On ribosomal protein L7/L12 from Pseudomonas, this nanobody covers a patch where the end of a helix and the loop after it lie near a strand and a second helix. The surface offers nonpolar side chains, exposed backbone groups and a few acidic residues.

Target sequence: MHSDNPNYASENNLYAVWLDSVGPDLIAVIAAVRELTGLPFGDAKALVESAPVAIATEISKDTADWAKARLEQARAQASVRPS

Starting nanobody, numbered sequentially along the chain rather than by an antibody scheme: AVQLQASGGGFVQPGGSLRLSCAASGFFFDLFSMGWFRQAPGKEREFVSAIGPNGGSTYYADSVKGRFTISRDNSKNTVYLQMNSLRAEDTATYYCAALLNGGRYTVARMSYWGQGTQVTVSS

Predicted starting complex, target first:
Amino acid sequence: MHSDNPNYASENNLYAVWLDSVGPDLIAVIAAVRELTGLPFGDAKALVESAPVAIATEISKDTADWAKARLEQARAQASVRPS
Amino acid sequence: AVQLQASGGGFVQPGGSLRLSCAASGFFFDLFSMGWFRQAPGKEREFVSAIGPNGGSTYYADSVKGRFTISRDNSKNTVYLQMNSLRAEDTATYYCAALLNGGRYTVARMSYWGQGTQVTVSS
Repeated sequence: MHSDNPNYASENNLYAVWLDSVGPDLIAVIAAVRELTGLPFGDAKALVESAPVAIATEISKDTADWAKARLEQARAQASVRPS
Repeated sequence: AVQLQASGGGFVQPGGSLRLSCAASGFFFDLFSMGWFRQAPGKEREFVSAIGPNGGSTYYADSVKGRFTISRDNSKNTVYLQMNSLRAEDTATYYCAALLNGGRYTVARMSYWGQGTQVTVSS
């Protein structure tokens, strides 16, 4: 949640990391997503199979790039997008 | 397995200070918003404070604004709550929580919860 509290501060240059497509190795992508998110296998599988999907939002560019690289290590297609 | 380990609670007099810590493991901490909630006996768990994944966005309940400061150290996978000017009404169990993929900081939406740490403010 960005919060409905009127006192919250905004961040500039925020990014999201997206899983664009699973690629040839579903199990490896599920493992990568579990490493990133901590999700149980079934929840991670459901998330992965809903691609294209945002894995995380409102993160720094460096964090998004790292997560993208981890997903690509599993042979997924991933992207970093402005949040 | 995901763990959120809160610590730093204790007994303190009104006007005193405490600093809570919550160490996280089992997920990539840098992707998550982190928050603090509290629950007094007989009351619903309520939002206290939250901080975005990179630490720039912070949010506070009206009842604690100006007195509490949330911060995080992503190199230590830890979120903190500095509590100053404590009042009897701040007595509660304080829980840290993690939220993936933004949205409202409500109890129902949190992805993971810690077991909590007790804060007691009394004369």

All structures and binding changes here are computed from models of the interface, and none is measured. At the outset, the binder's CDR1 lies over target L36, T37, A56, I59 and W66, CDR2 meets target E58 and I59, and CDR3 reaches both the strand and the helix end. Each candidate is built from the current lead, the best design so far, and compared with it.

The first candidate combines D30->G in CDR1 with P53->K and G56->R in CDR2. Binder D30 grazes target I59 and T63, P53 rests on target E58 and I59, and G56 brushes target A9. Together, these mutations probably improve binding in the model, and the candidate becomes the current lead. The binder shifts position, with K53 hydrogen bonding to the backbone of target T57 while lying against I59. Binder R56 meets target E11, and G30 stays peripheral. Lysine offers a hydrogen bond donor that proline lacks, which may help, although this comparison cannot divide the credit.

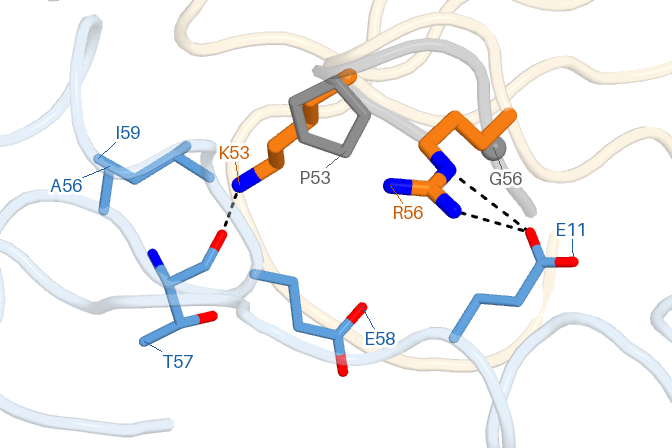
P53->K and G56->R near target E11 and A56 to I59, with old side chains gray, new ones orange and target residues blue. Only one of the repeated predictions is pictured each time, with dashes for its possible hydrogen bonds; the text counts only contacts that most of the models share.

L31->Y changes a CDR1 leucine nestled among target L36, A56, I59 and T63. The predicted consequence for complex formation is a large loss. No reliable binding pose emerges, perhaps because this mostly nonpolar hollow cannot accommodate a rigid ring and its hydroxyl.

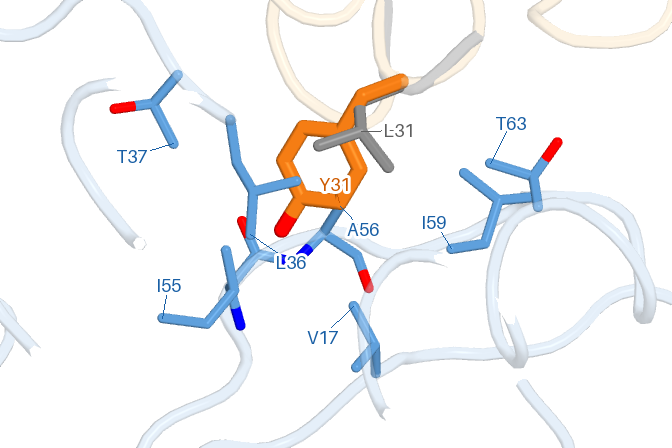
L31->Y overlaid on the earlier pose, among target L36, A56, I59 and T63.

The next candidate carries F28->N, R56->G and R104->P, one in each CDR. Binder F28 lies against target L36, T63 and W66 and shares a backbone hydrogen bond with L36. Binder R56 touches target E11, while R104 has no lasting partner. The combination is predicted to disfavor complex formation strongly, and the model cannot place the binder with confidence. Losing the large nonpolar surface of F28 is a plausible cause, but the other mutations may contribute.

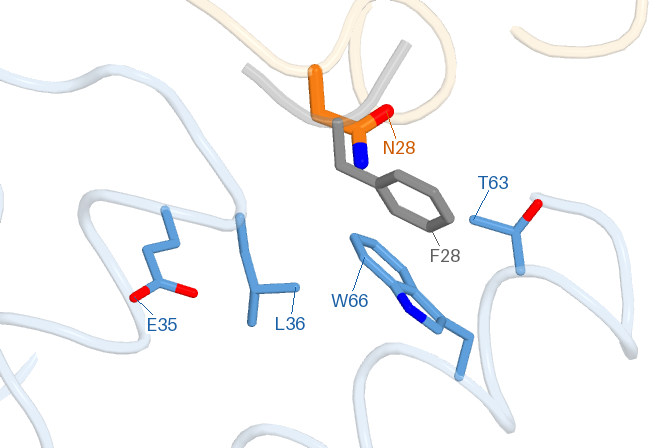
F28->N beside target E35, L36, T63 and W66.

K53->P in CDR2 is paired with N101->F in CDR3. The lysine bonds to the backbone of target T57 and contacts I59, while the asparagine only skims target I55. This mutant is classed as strongly reducing predicted affinity. Its pose is uncertain, and either the missing lysine donor or the added bulk in CDR3 could be responsible.

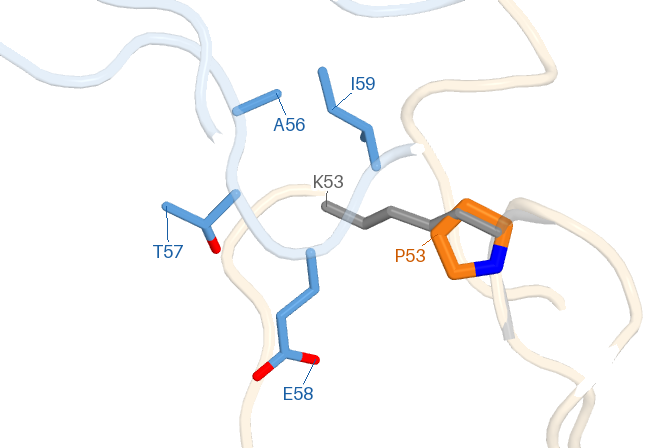
K53->P overlaid on the earlier pose, beside target A56 to I59.

Another candidate joins K53->P to G103->R, replacing the same lysine at target T57 and I59 along with a CDR3 glycine that has no stable contact. For this binder, predicted association is about on par with the current lead, which is retained. In a shifted pose, P53 keeps the contact with target I59 but loses the hydrogen bond, while R103 forms a salt bridge with target E58. A gain and a loss may be cancelling.

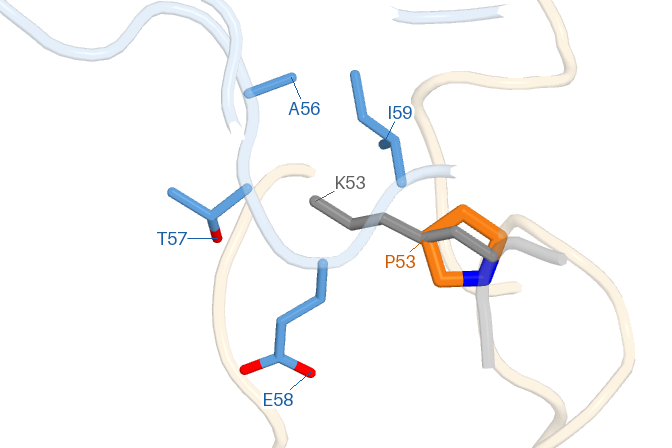
K53->P next to target A56, T57, E58 and I59.

K53->P alone separates the two mutations, removing only the lysine that meets target T57 and I59. Carrying it, the binder is expected to attach far less firmly. The proline rests on target E58 and I59, and the binder moves so that its Y112 no longer lies against target G38. New contacts from binder L100 to target A56 and from binder G102 to target T57 apparently fail to compensate. The comparison supports lysine here and suggests that R103 offsets its loss in the previous candidate.

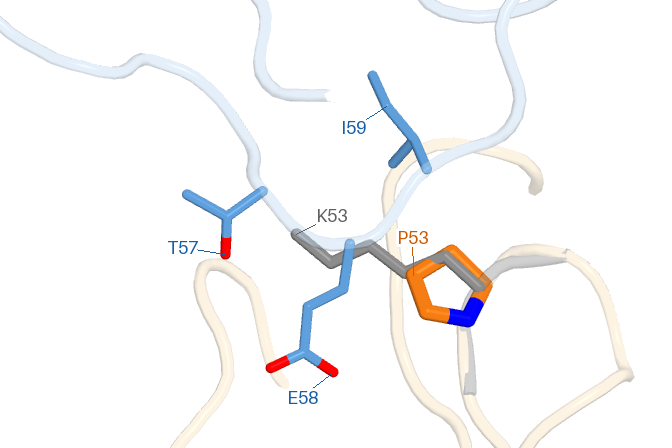
K53->P near target T57, E58 and I59, with the earlier binder overlaid on the new pose.

L31->F, S57->I and Y112->T span the three CDRs. Binder L31 sits among target L36, A56, I59 and T63, and S57 has no steady partner. Binder Y112 lies on target G38 and hydrogen bonds to the backbone of T37, G38 and L39. The set probably impairs binding severely, according to the model, and yields no dependable pose. Crowding at position 31 would fit the earlier tyrosine result, and threonine is probably too short to replace Y112, but neither effect is isolated.

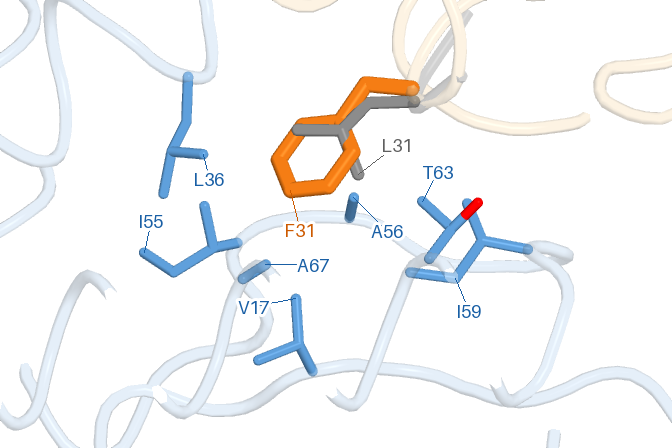
L31->F surrounded by target V17, L36, A56, I59 and T63.

R104->N replaces a CDR3 arginine that makes no persistent contact with the target. The computed consequence for complex formation is a gain, and this becomes the current lead. The pose shifts, yet the asparagine has no steady partner either, so its contacts do not explain the result.

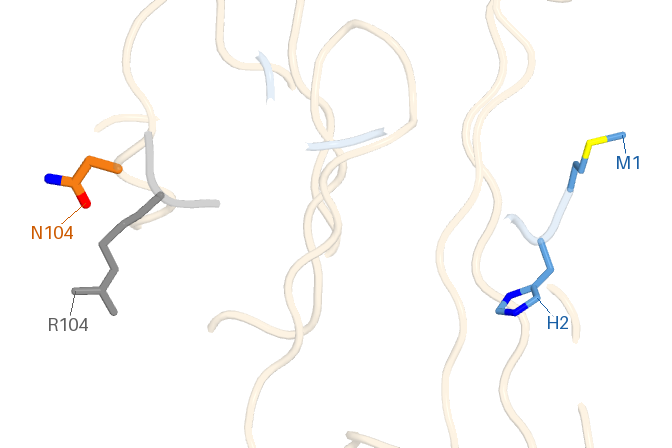
R104->N with target M1 and H2.

G30->E in CDR1 comes with Y112->L in CDR3. The glycine lightly touches target I59 and T63, while the tyrosine bonds to the target backbone from T37 to L39. The pair is predicted to disfavor complex formation strongly. In the altered pose, E30 remains marginal, L112 only grazes target T37 and G38, and binder L31 loses target T63. A leucine side chain cannot form hydrogen bonds, which makes position 112 the likelier cause, though the glutamate may contribute.

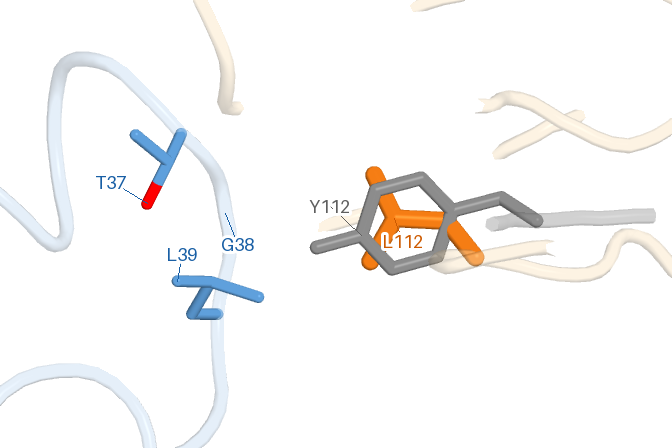
Y112->L beside target T37, G38 and L39.

F32->Y in CDR1 is combined with K53->P and R56->G in CDR2. In the current lead, F32 contacts target T37, K53 engages target T57 and I59, and R56 rests on target Y8. The model classes this mutant as strongly affinity-reducing. Binder Y32 gains a hydrogen bond to the backbone of target T37, but as the pose moves, binder positions 53 and 101 lose theirs to target T57. Binder G56 has no stable contact, Y112 loses its packing against target G38, and N54 picks up target L14. The proline, already costly alone, may explain much of the decline.

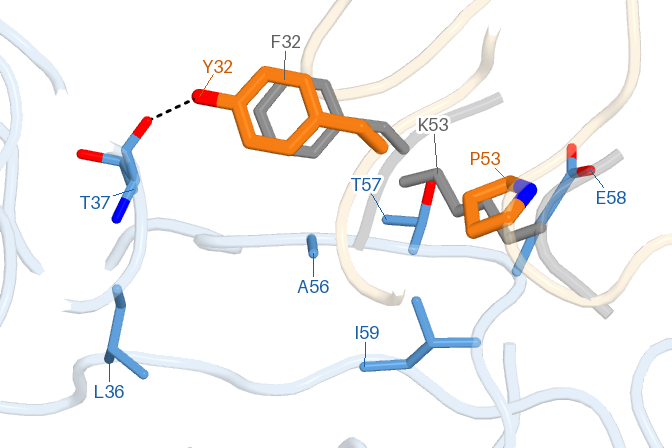
K53->P and F32->Y with target L36, T37 and A56 to I59.

G26->L adds a side chain to a CDR1 glycine that brushes target R34, E35 and G38. For this binder, predicted association is heavily disfavored relative to the current lead, and no convincing pose is found. Such light contacts explain little, but the loop may need a backbone shape that glycine adopts more easily.

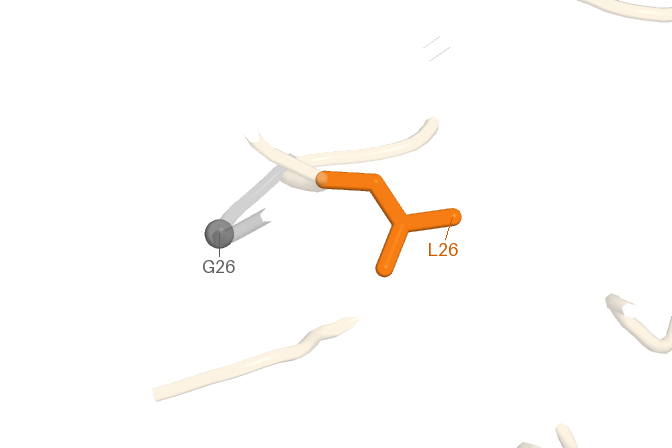
G26->L, with no target residue near enough to be drawn.

N54->H alters a CDR2 asparagine in glancing contact with target L14. With histidine there, the binder is expected to attach less firmly. The ring settles against target L14 and S60, so the contacts alone do not account for the loss. Touching more of the target need not make a design better.

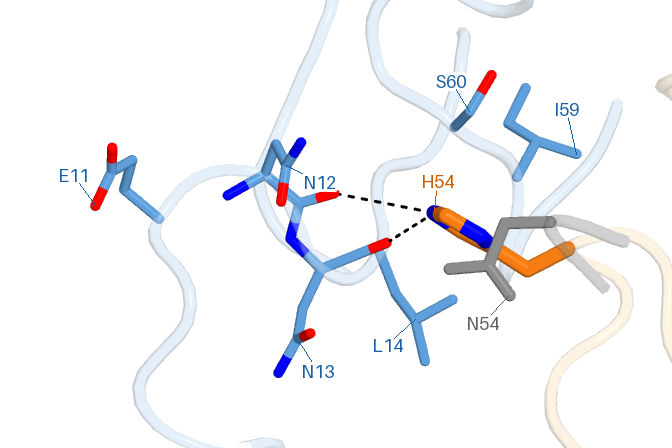
N54->H near target E11 to L14, I59 and S60.

F32->Y alone adds a hydroxyl to the CDR1 ring resting on target T37. This probably impairs modelled binding severely, and the binder has no well-defined placement. The hydroxyl may be hard to fit or bury, even though it finds a hydrogen bond in the earlier triple mutant, which also fares poorly.

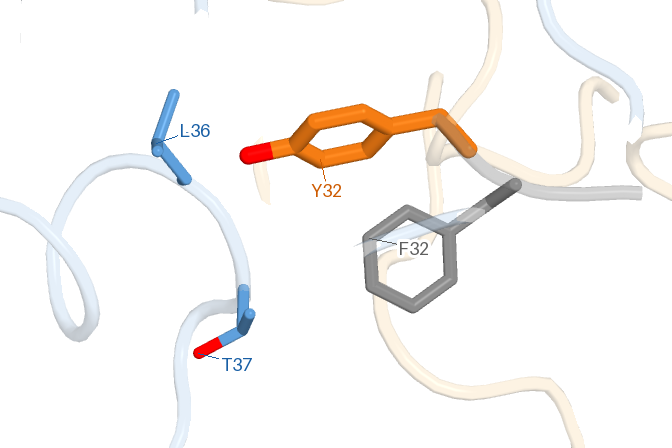
F32->Y beside target L36 and T37.

F27->S exchanges another CDR1 ring on target T37 for a small polar side chain. The predicted effect on complex formation is a large loss. There is no trustworthy pose to inspect, but the phenylalanine may be needed to cover the helix end or to support the shape of CDR1.

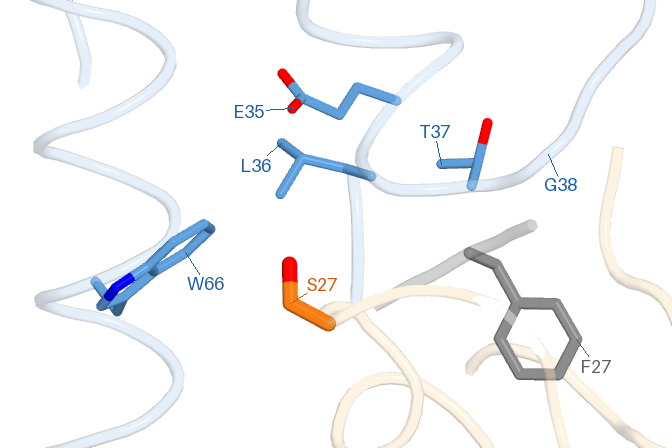
F27->S overlaid on the earlier pose, near target E35 to G38 and W66.

Y59->K in CDR2 and G103->R in CDR3 change two binder residues without steady target contacts. The pair likely favors complex formation in the model and is carried forward as the current lead. Binder K59 remains unengaged, while R103 lies against target E58 and forms salt bridges with both E11 and E58. Pairing a long, positive side chain with these acids is the probable benefit. That agrees with the earlier compensation for K53->P, although a contribution from K59 remains possible.

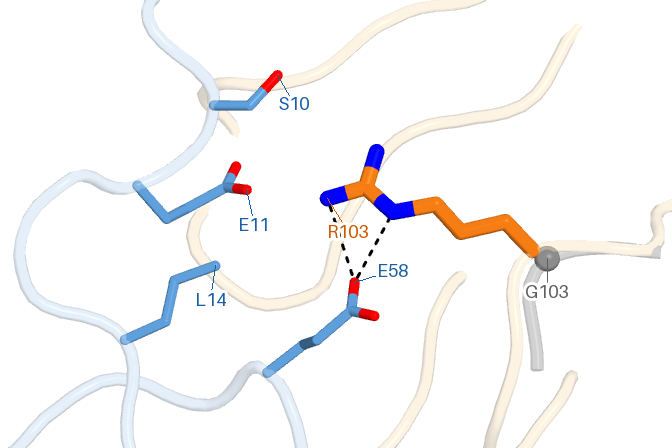
G103->R with target S10, E11, L14 and E58.

F27->Q and R103->H replace the CDR1 ring on target T37 and the CDR3 arginine bridging target E11 and E58. The mutant is classed as sharply lowering predicted affinity, and its pose is unresolved. Glutamine, like serine before it, puts a polar group in place of the ring, while histidine is shorter than arginine and mostly uncharged. Either change could matter.

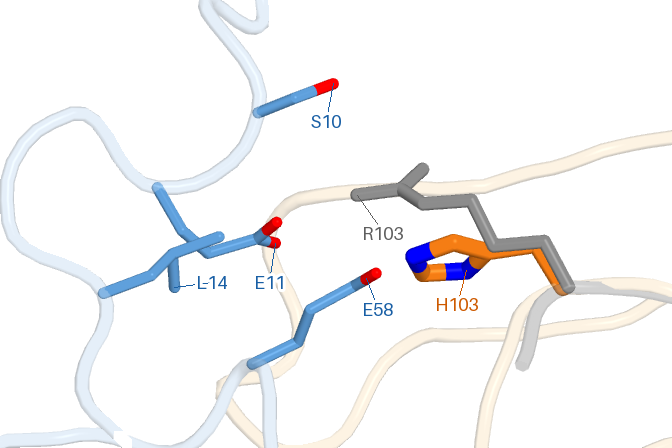
R103->H overlaid on the earlier pose, near target S10, E11, L14 and E58.

L100->A trims a CDR3 leucine that leans on target T37. For the binder carrying it, computed association falls far below that of the current lead. The model settles on no clear pose, possibly because alanine leaves a gap in the nonpolar cover around that threonine.

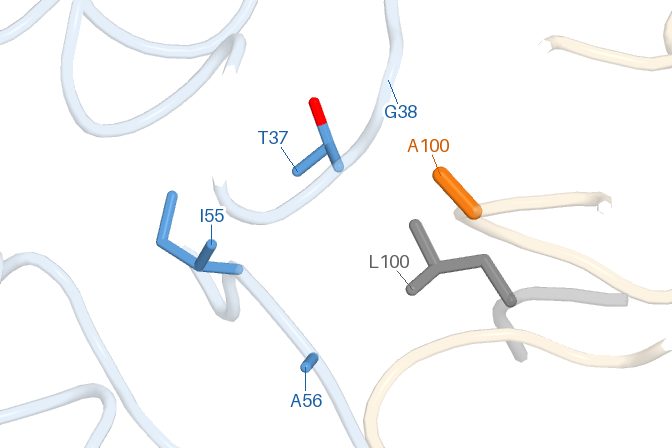
L100->A beside target T37, G38, I55 and A56.

F28->L in CDR1 accompanies K53->Y and S57->H in CDR2. Binder F28 contacts target L36, T63 and W66, K53 engages target T57 and I59, and S57 just reaches target S10. Carrying these mutations, the binder is predicted to attach less firmly. Its L28 preserves the phenylalanine's contacts, including the backbone bond to target L36. Binder Y53 spreads across target L14, E58, I59 and S60 without bonding to T57, H57 has no stable partner, and N101 gains contact with target A56. The missing hydrogen bond at position 53 is a reasonable suspect, as with proline, but the three effects cannot be separated.

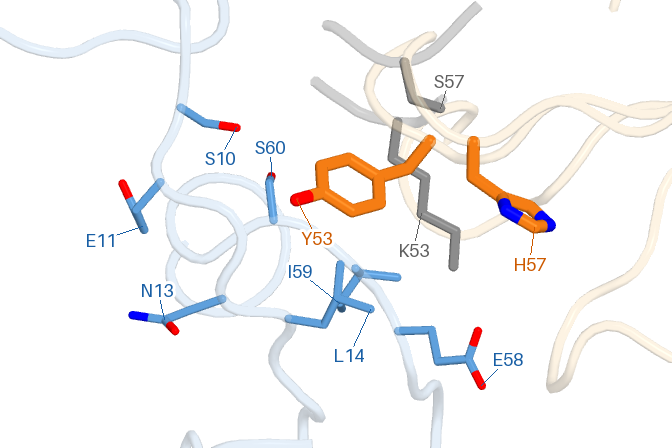
K53->Y and S57->H near target S10, L14, E58, I59 and S60.

The best design overall is the lead obtained with Y59->K and G103->R, which also retains D30->G, P53->K, G56->R and R104->N. It is predicted to bind far better than the starting nanobody, and its interface is modelled with confidence.

Final sequence: AVQLQASGGGFVQPGGSLRLSCAASGFFFGLFSMGWFRQAPGKEREFVSAIGKNGRSTKYADSVKGRFTISRDNSKNTVYLQMNSLRAEDTATYYCAALLNGRNYTVARMSYWGQGTQVTVSS

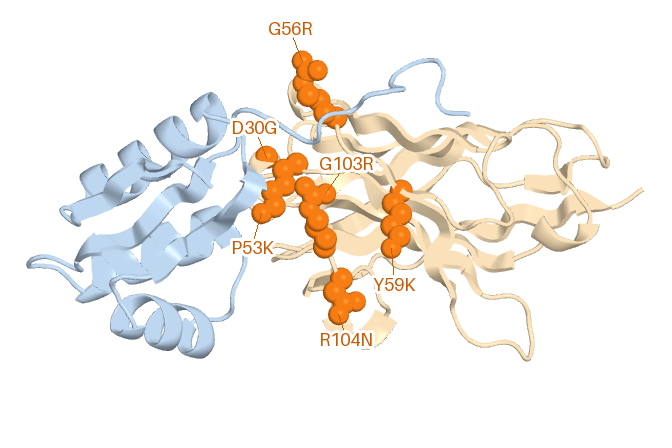
The whole final complex, with the target pale blue, the binder pale orange and side chains that differ from the start as orange spheres.

Against this target, the predictions favor closely fitted nonpolar side chains around the helix end. Binder F27, F32 and L100 cover target T37, binder F28 lies against target L36, T63 and W66, and binder L31 occupies the hollow between the helices and the strand. They also favor hydrogen bonds to exposed target backbone, from binder Y112 to target T37 through L39, from binder K53 to target T57, and from binder N101 to target I55 and T57. An arginine at binder position 103 complements the acidic target pair E11 and E58.

The single mutations argue against tyrosine at binder positions 31 and 32, small side chains at 27 and 100, proline at 53, histidine at 54 and leucine in place of G26. The combined mutations suggest, less directly, keeping binder F28 and Y112. Overall, the predictions favor preserving the nonpolar core and its neighboring hydrogen bonds while placing positive charge within reach of the target's acidic edge.